Q: The target is a bacterial polymer-forming cytoskeletal protein.

Target sequence: MEGTIQTSQDLSIEKTGTVKADIKAASVTVSGALVGNVDSKGVVSITKTGRMVGDVKASRIIIQSGAQYKGSVITNASSAGKKSQQISRKPASVSKTKR

Starting nanobody, numbered sequentially along the chain: QVQLVESGGGPVEAGGSLRLSCAASGRTDSINILAWFRQAPGKEREFLSVLFWSGGIRSIADSVKGRFTMSRDPAKITVYLQMNGLKPEDTAVYYCAAGRASSFSEGVYRGRYDDWGQGTQVTVSS

Co-folded model of the target and the binder:
Amino acid sequence: MEGTIQTSQDLSIEKTGTVKADIKAASVTVSGALVGNVDSKGVVSITKTGRMVGDVKASRIIIQSGAQYKGSVITNASSAGKKSQQISRKPASVSKTKR
Amino acid sequence: QVQLVESGGGPVEAGGSLRLSCAASGRTDSINILAWFRQAPGKEREFLSVLFWSGGIRSIADSVKGRFTMSRDPAKITVYLQMNGLKPEDTAVYYCAAGRASSFSEGVYRGRYDDWGQGTQVTVSS
Repeated sequence: MEGTIQTSQDLSIEKTGTVKADIKAASVTVSGALVGNVDSKGVVSITKTGRMVGDVKASRIIIQSGAQYKGSVITNASSAGKKSQQISRKPASVSKTKR
Repeated sequence: QVQLVESGGGPVEAGGSLRLSCAASGRTDSINILAWFRQAPGKEREFLSVLFWSGGIRSIADSVKGRFTMSRDPAKITVYLQMNGLKPEDTAVYYCAAGRASSFSEGVYRGRYDDWGQGTQVTVSS
């Protein structure tokens, strides 16, 4: 799947899903593979089986144990005087893609 | 050119479960988005859930989150709506809709679908 996804609703990517797209949504849950940037009004959650490469703007990010994420995160919950740090994780993709 | 047939509706007691099916036939190679809506008597049609077929991307309305789950049969253009914890307020005609979209937006889930099924009645008694 390629392109741009825009919704005012919550959005989830299934474990078997593969998405190459920029996403704007109320919240995003990544259980499959995502390559692209996410602009969320609320939470971005990368679950145990999730693999994501791209930048995230969200009020909060949740990266579960086992998730794989590479990119930059900007939180909008408190932007004044606060700098989002690049969150970089070494892939343990073999052990995390079993699901 | 696309026919959508809903099934699985009927009477059910409060707290019960139903699974609706929607089978697409005809020129189905152009479908990339499928959705469920419902319409209760005297009310406007309400969006429930949508699935982007090729990416496995789902969204579900807050009003039914945690109780309803949309799924698909990967072997054919068929989607399901599993409905648990049914309430009398869920009584409605449930519709399947199919369309084409390269982007997902408010307009997609509010009725910008090319093809619609005839609907299946769900009646939840207390």

A: All structures and outcomes here are computed predictions, untested by experiment.

Q: Is editing the binder's alanine 101 to leucine and valine 108 to leucine a gain or a loss for binding?

A: A predicted loss. Both edits enlarge hydrophobic side chains in the CDR3 loop. Neither this candidate nor the starting design docks reliably, so contacts cannot explain it. The starting design remains the current lead.

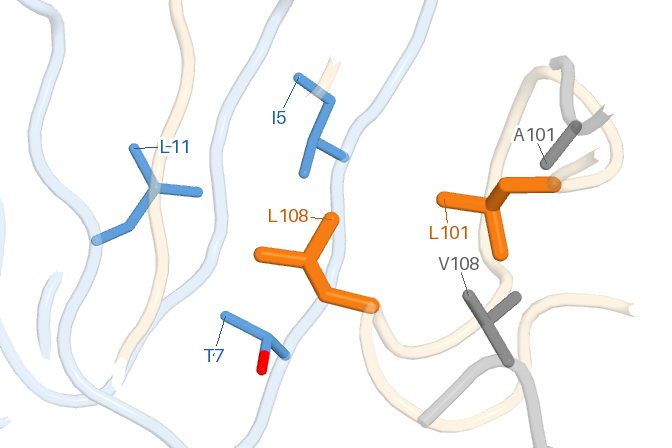
Alanine 101 to leucine and valine 108 to leucine are overlaid, old side chains gray and new orange, with target Ile5, Thr7 and Leu11 in blue. Throughout, dashed lines are the polar contacts of just the one model drawn; the text counts only contacts that most of the models share.

Q: Do glycine 56 to lysine and serine 59 to lysine tighten the binder's hold?

A: Seemingly not; its predicted grip loosens. The CDR2 loop gains long, positive side chains without finding a clear placement.

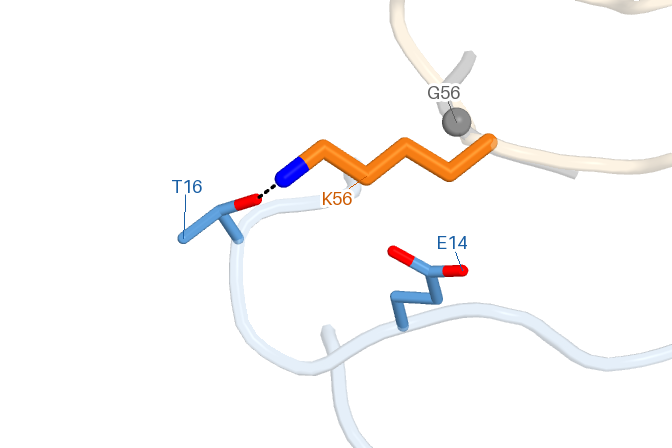
Glycine 56 to lysine appears with target Glu14 and Thr16.

Q: How do phenylalanine 52 to histidine and isoleucine 57 to serine affect binding strength?

A: Predicted strength decreases. Both make CDR2 more polar, and the binding site remains uncertain.

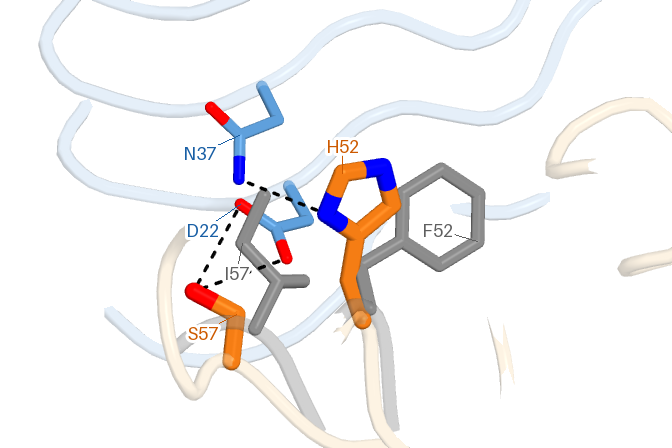
Phenylalanine 52 to histidine and isoleucine 57 to serine are overlaid near target Asp22 and Asn37.

Q: Is glycine 55 to proline with serine 103 to arginine a gain or a loss?

A: Seemingly neither; a predicted wash, so neither edit is kept. Contacts do become discernible: Pro55 in CDR2 rests against target Val19, while Arg103 in CDR3 finds no lasting partner.

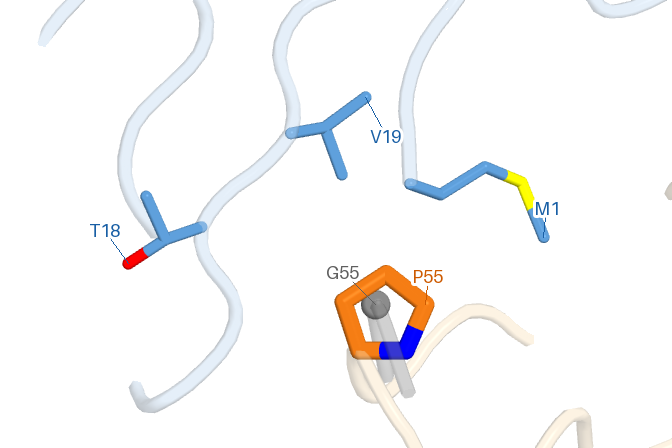
Glycine 55 to proline appears with target Met1, Thr18 and Val19.

Q: Does the binder hold tighter with leucine 51 to glycine and serine 102 to tyrosine?

A: No, its modelled grip loosens. CDR2 loses a hydrophobic side chain and CDR3 gains a ring, but no dependable contacts show which matters.

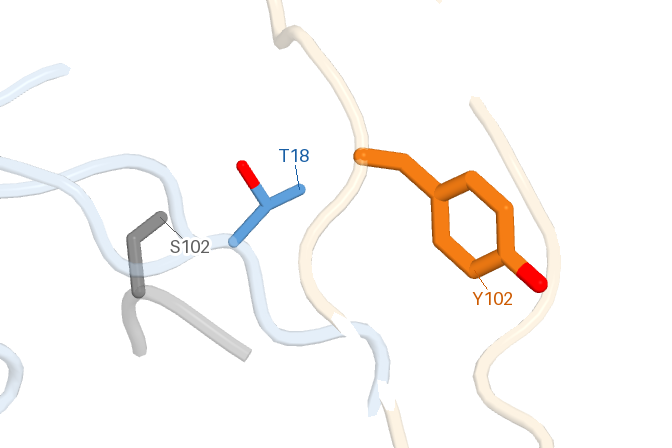
Serine 102 to tyrosine is overlaid near target Thr18.

Q: What is the impact of phenylalanine 52 to lysine and tyrosine 109 to leucine?

A: Computed binding strength decreases. CDR2 and CDR3 each lose an aromatic ring, possibly useful packing surface, though the docking stays unresolved.

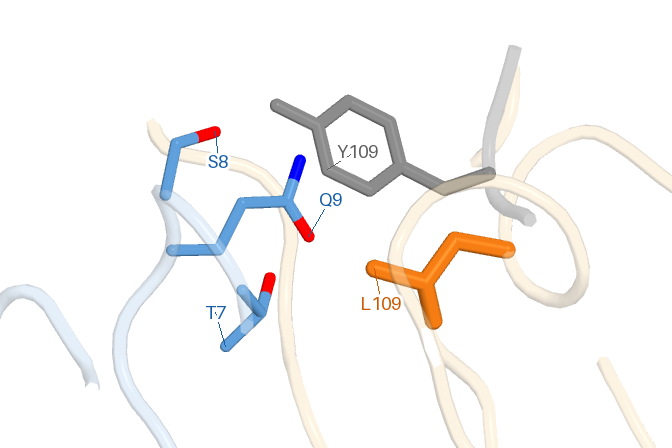
Tyrosine 109 to leucine appears with target Thr7, Ser8 and Gln9.

Q: Gain or loss for phenylalanine 52 to leucine with glutamate 106 to glycine?

A: A predicted loss, again without a settled placement. Even a hydrophobic replacement for binder Phe52 fares poorly, though removing the CDR3 charge could be responsible.

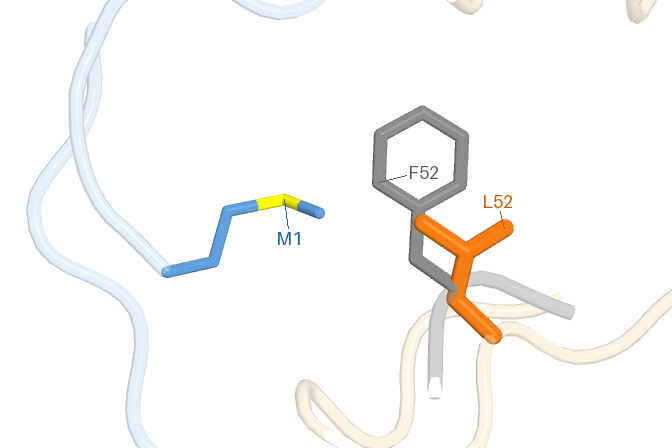
Phenylalanine 52 to leucine appears with target Met1.

Q: Do arginine 58 to glutamate and serine 102 to tyrosine tighten the hold?

A: No, the expected grip loosens. Reversing this CDR2 charge while enlarging a CDR3 side chain yields no trustworthy contacts to interpret.

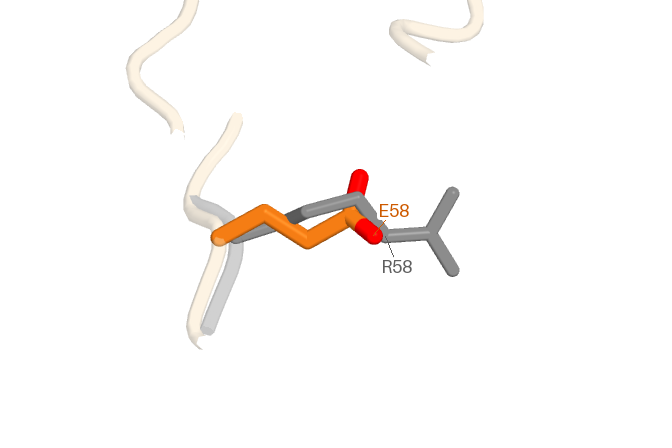
Arginine 58 to glutamate is overlaid, with no target residue close enough to draw.

Q: How do arginine 58 to threonine and valine 108 to leucine affect binding?

A: Predicted strength increases greatly, and this candidate becomes the current lead. Uncertain docking gives way to a defined interface: the backbone of Thr58 in CDR2 hydrogen-bonds to that of target Ser12, in a strand, while Leu108 in CDR3 only grazes target Gln9. Threonine's branched side chain favors an extended backbone, so it may help CDR2 pair with that strand, although the edits are not separated.

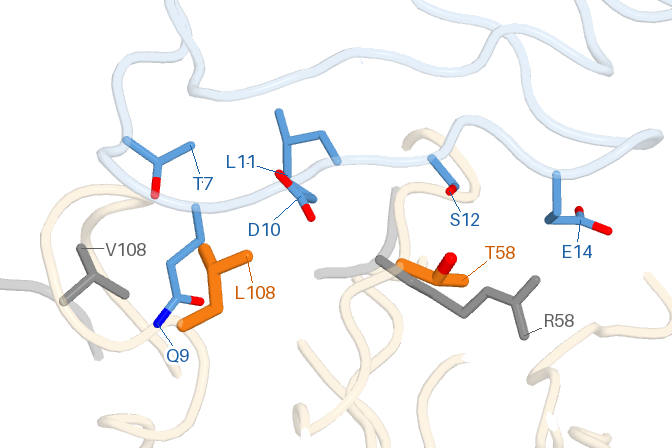
Arginine 58 to threonine and valine 108 to leucine appear with target Gln9, Ser12 and Glu14.

Q: On that lead, are glycine 55 to aspartate and isoleucine 57 to valine a gain or a loss?

A: A large predicted loss. In the lead, Gly55 forms a backbone hydrogen bond with target Thr18, and Ile57 nestles against target Met1, Leu11 and Val19. The candidate no longer docks reliably. Aspartate may restrict the loop's shape, or the shorter valine may underfill that hydrophobic patch.

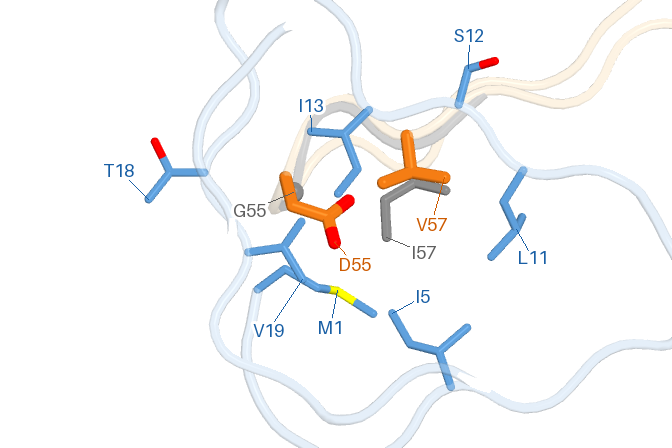
Glycine 55 to aspartate and isoleucine 57 to valine are overlaid near target Met1, Leu11, Thr18 and Val19.

Q: Is the hold tighter with threonine 58 to serine and leucine 108 to tyrosine?

A: Seemingly not; the predicted grip loosens. Ser58 keeps the backbone bond to target Ser12, but Tyr108 loses the light touch on target Gln9. Serine's weaker strand preference or tyrosine's bulk could be the cost.

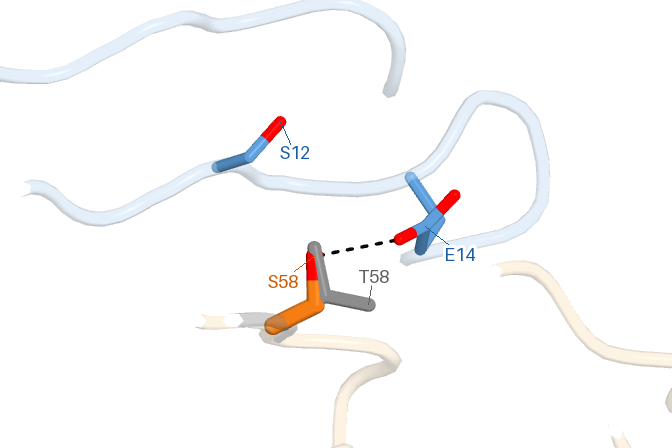
Threonine 58 to serine appears with target Ser12 and Glu14.

Q: What is the impact of glycine 56 to histidine with threonine 58 to serine?

A: Modelled binding strength falls sharply. The lead's Gly56 and Thr58 pair backbone to backbone with target Glu14 and Ser12, respectively; now the placement is uncertain. Since Ser58 preserves its bond in the previous candidate, histidine crowding the pairing is the likelier cause.

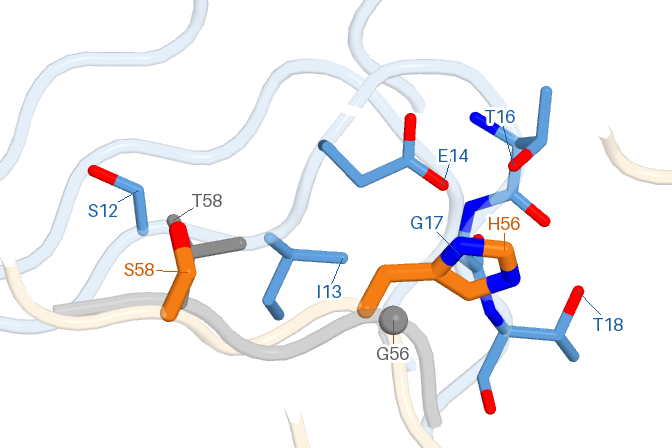
Glycine 56 to histidine and threonine 58 to serine are overlaid near target Ser12 and Glu14.

Q: Gain or loss for threonine 58 to arginine with glutamate 106 to serine?

A: A large computed loss. The lead's Thr58 bonds to target Ser12 and its Glu106 merely brushes target Ser8; the candidate has no clear footing despite retaining Leu108. That suggests threonine drives the earlier gain, though Ser106 clouds the comparison.

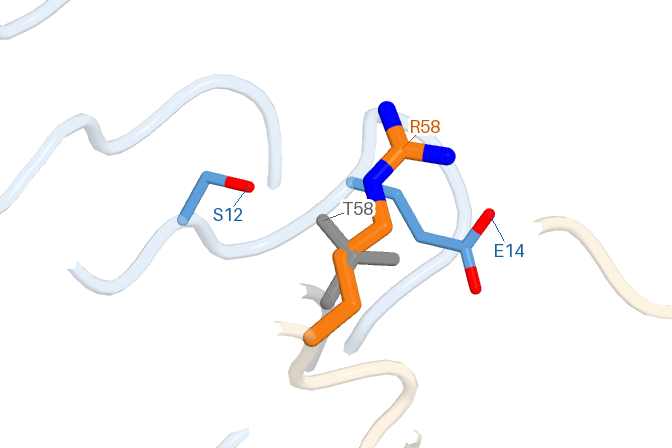
Threonine 58 to arginine appears with target Ser12 and Glu14.

Q: Do serine 105 to arginine and glycine 107 to aspartate give a tighter hold?

A: No, the modelled grip loosens. Ser105's backbone bond with target Gln6 and Gly107's faint contact with target Gln9 disappear, and neither new charge finds a steady partner. Binder Phe104 gains packing against target Thr7, apparently too little to compensate.

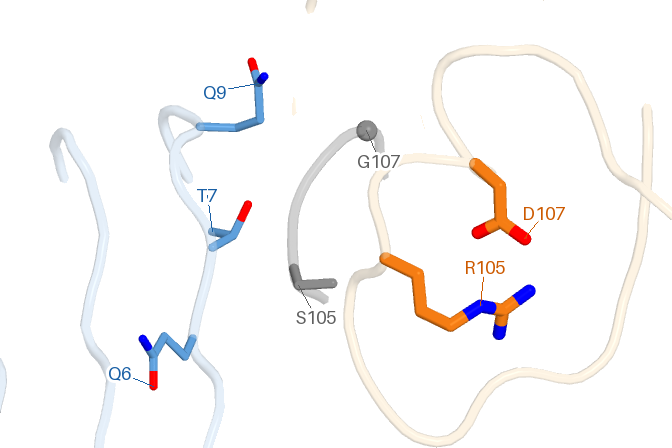
Serine 105 to arginine and glycine 107 to aspartate appear with target Gln6, Thr7 and Gln9.

Q: How do leucine 51 to phenylalanine and glycine 55 to alanine affect binding?

A: Predicted strength drops steeply. In the lead, Leu51 skims target Glu14 and Gly55 bonds to target Thr18; here the docking becomes doubtful. Even alanine might disturb the loop's shape, but the bulkier Phe51 could too.

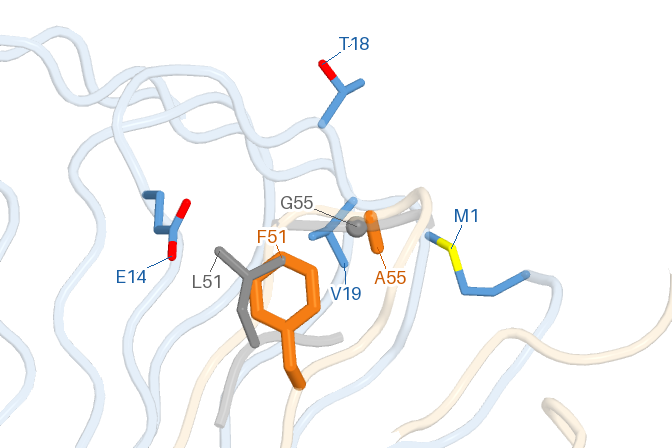
Leucine 51 to phenylalanine and glycine 55 to alanine appear with target Glu14 and Thr18.

Q: Are isoleucine 57 to serine and glutamate 106 to serine a gain or a loss?

A: A large predicted loss, with no stable placement. Small, polar serine probably cannot replace isoleucine against target Met1, Leu11 and Val19. Binder Glu106 has only a glancing contact with target Ser8, yet both candidates carrying Ser106 fare badly, so it may contribute.

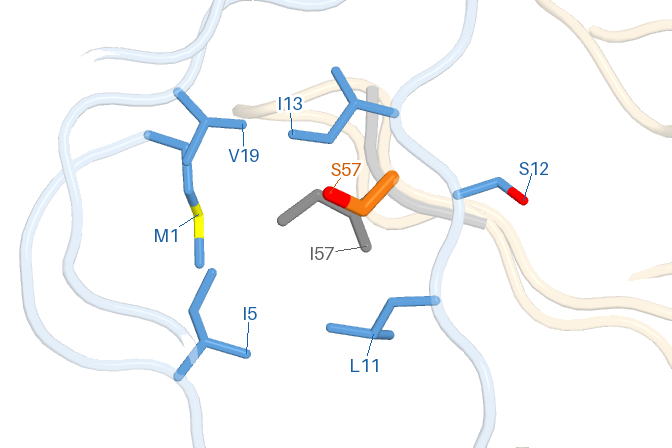
Isoleucine 57 to serine is overlaid near target Met1, Leu11 and Val19.

Q: Does the binder hold tighter with serine 59 to histidine and glycine 107 to serine?

A: Seemingly yes; the predicted grip tightens, making this the current lead. His59 keeps serine's hydrogen bond to the backbone of target Asp10 and adds packing against target Gln9. Ser107 loses glycine's marginal touch on that glutamine, so histidine's broad, polar ring is the more plausible source of the gain.

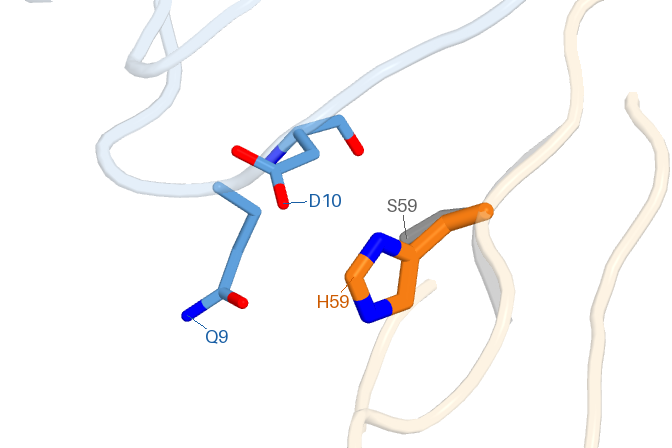
Serine 59 to histidine appears with target Gln9 and Asp10.

Q: What is the impact of glycine 55 to methionine and alanine 101 to leucine?

A: Expected binding strength decreases greatly. The lead's Gly55 bonds to the backbone of target Thr18, whereas Ala101 has no consistent contact; the candidate cannot be placed with confidence. Methionine may disrupt the loop, though Leu101 also features in an earlier loss.

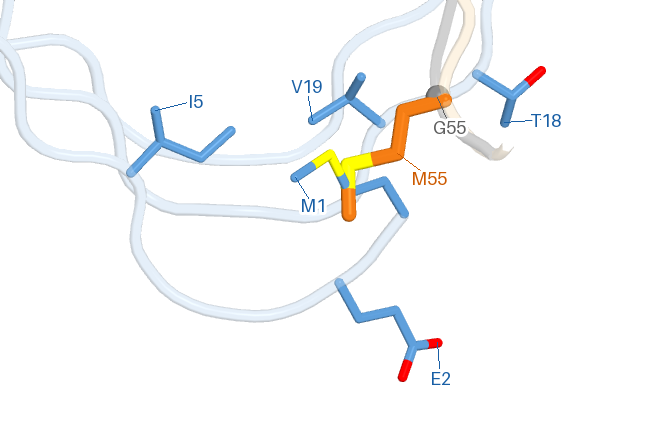
Glycine 55 to methionine is overlaid near target Met1, Thr18 and Val19.

Q: Which design comes out best overall?

A: The one combining arginine 58 to threonine, serine 59 to histidine, glycine 107 to serine and valine 108 to leucine. It is predicted to bind far better than the start, with moderate confidence in its interface.

Its sequence: QVQLVESGGGPVEAGGSLRLSCAASGRTDSINILAWFRQAPGKEREFLSVLFWSGGITHIADSVKGRFTMSRDPAKITVYLQMNGLKPEDTAVYYCAAGRASSFSESLYRGRYDDWGQGTQVTVSS

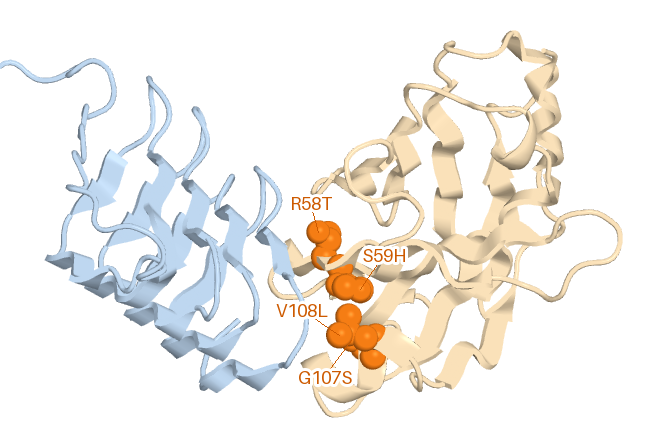
The whole complex shows the target in pale blue, the binder in pale orange and side chains differing from the start as orange spheres.

Q: What does this target want from a binder?

A: The predictions favor backbone pairing through CDR2: binder Gly55, Gly56 and Thr58 with target Thr18, Glu14 and Ser12, respectively. That seems to suit glycines at 55 and 56 and a compact, branched residue at 58. They also favor hydrophobic isoleucine at 57 against target Met1, Leu11 and Val19, and a hydrogen-bonding ring at 59 beside target Gln9 and Asp10.

CDR3 supplies aromatic packing, with Phe104 against target Ile5, Thr7 and Leu11, and Tyr109 against target Gln9. In the framework, positive Lys65 and Arg72 form salt bridges with target Asp10 and Glu14, while Arg72 and Pro74 meet target Thr16. Binder Asp62 lies near target Asp10, a possible repulsion left untested.

Because every candidate pairs edits, the cautions are inferences. The predictions disfavor arginine at 58, smaller side chains at 57, bulk at 56 and charges at 105 and 107. They also favor keeping Gly55 once the pairing forms; the neutral result with proline comes only from the starting design.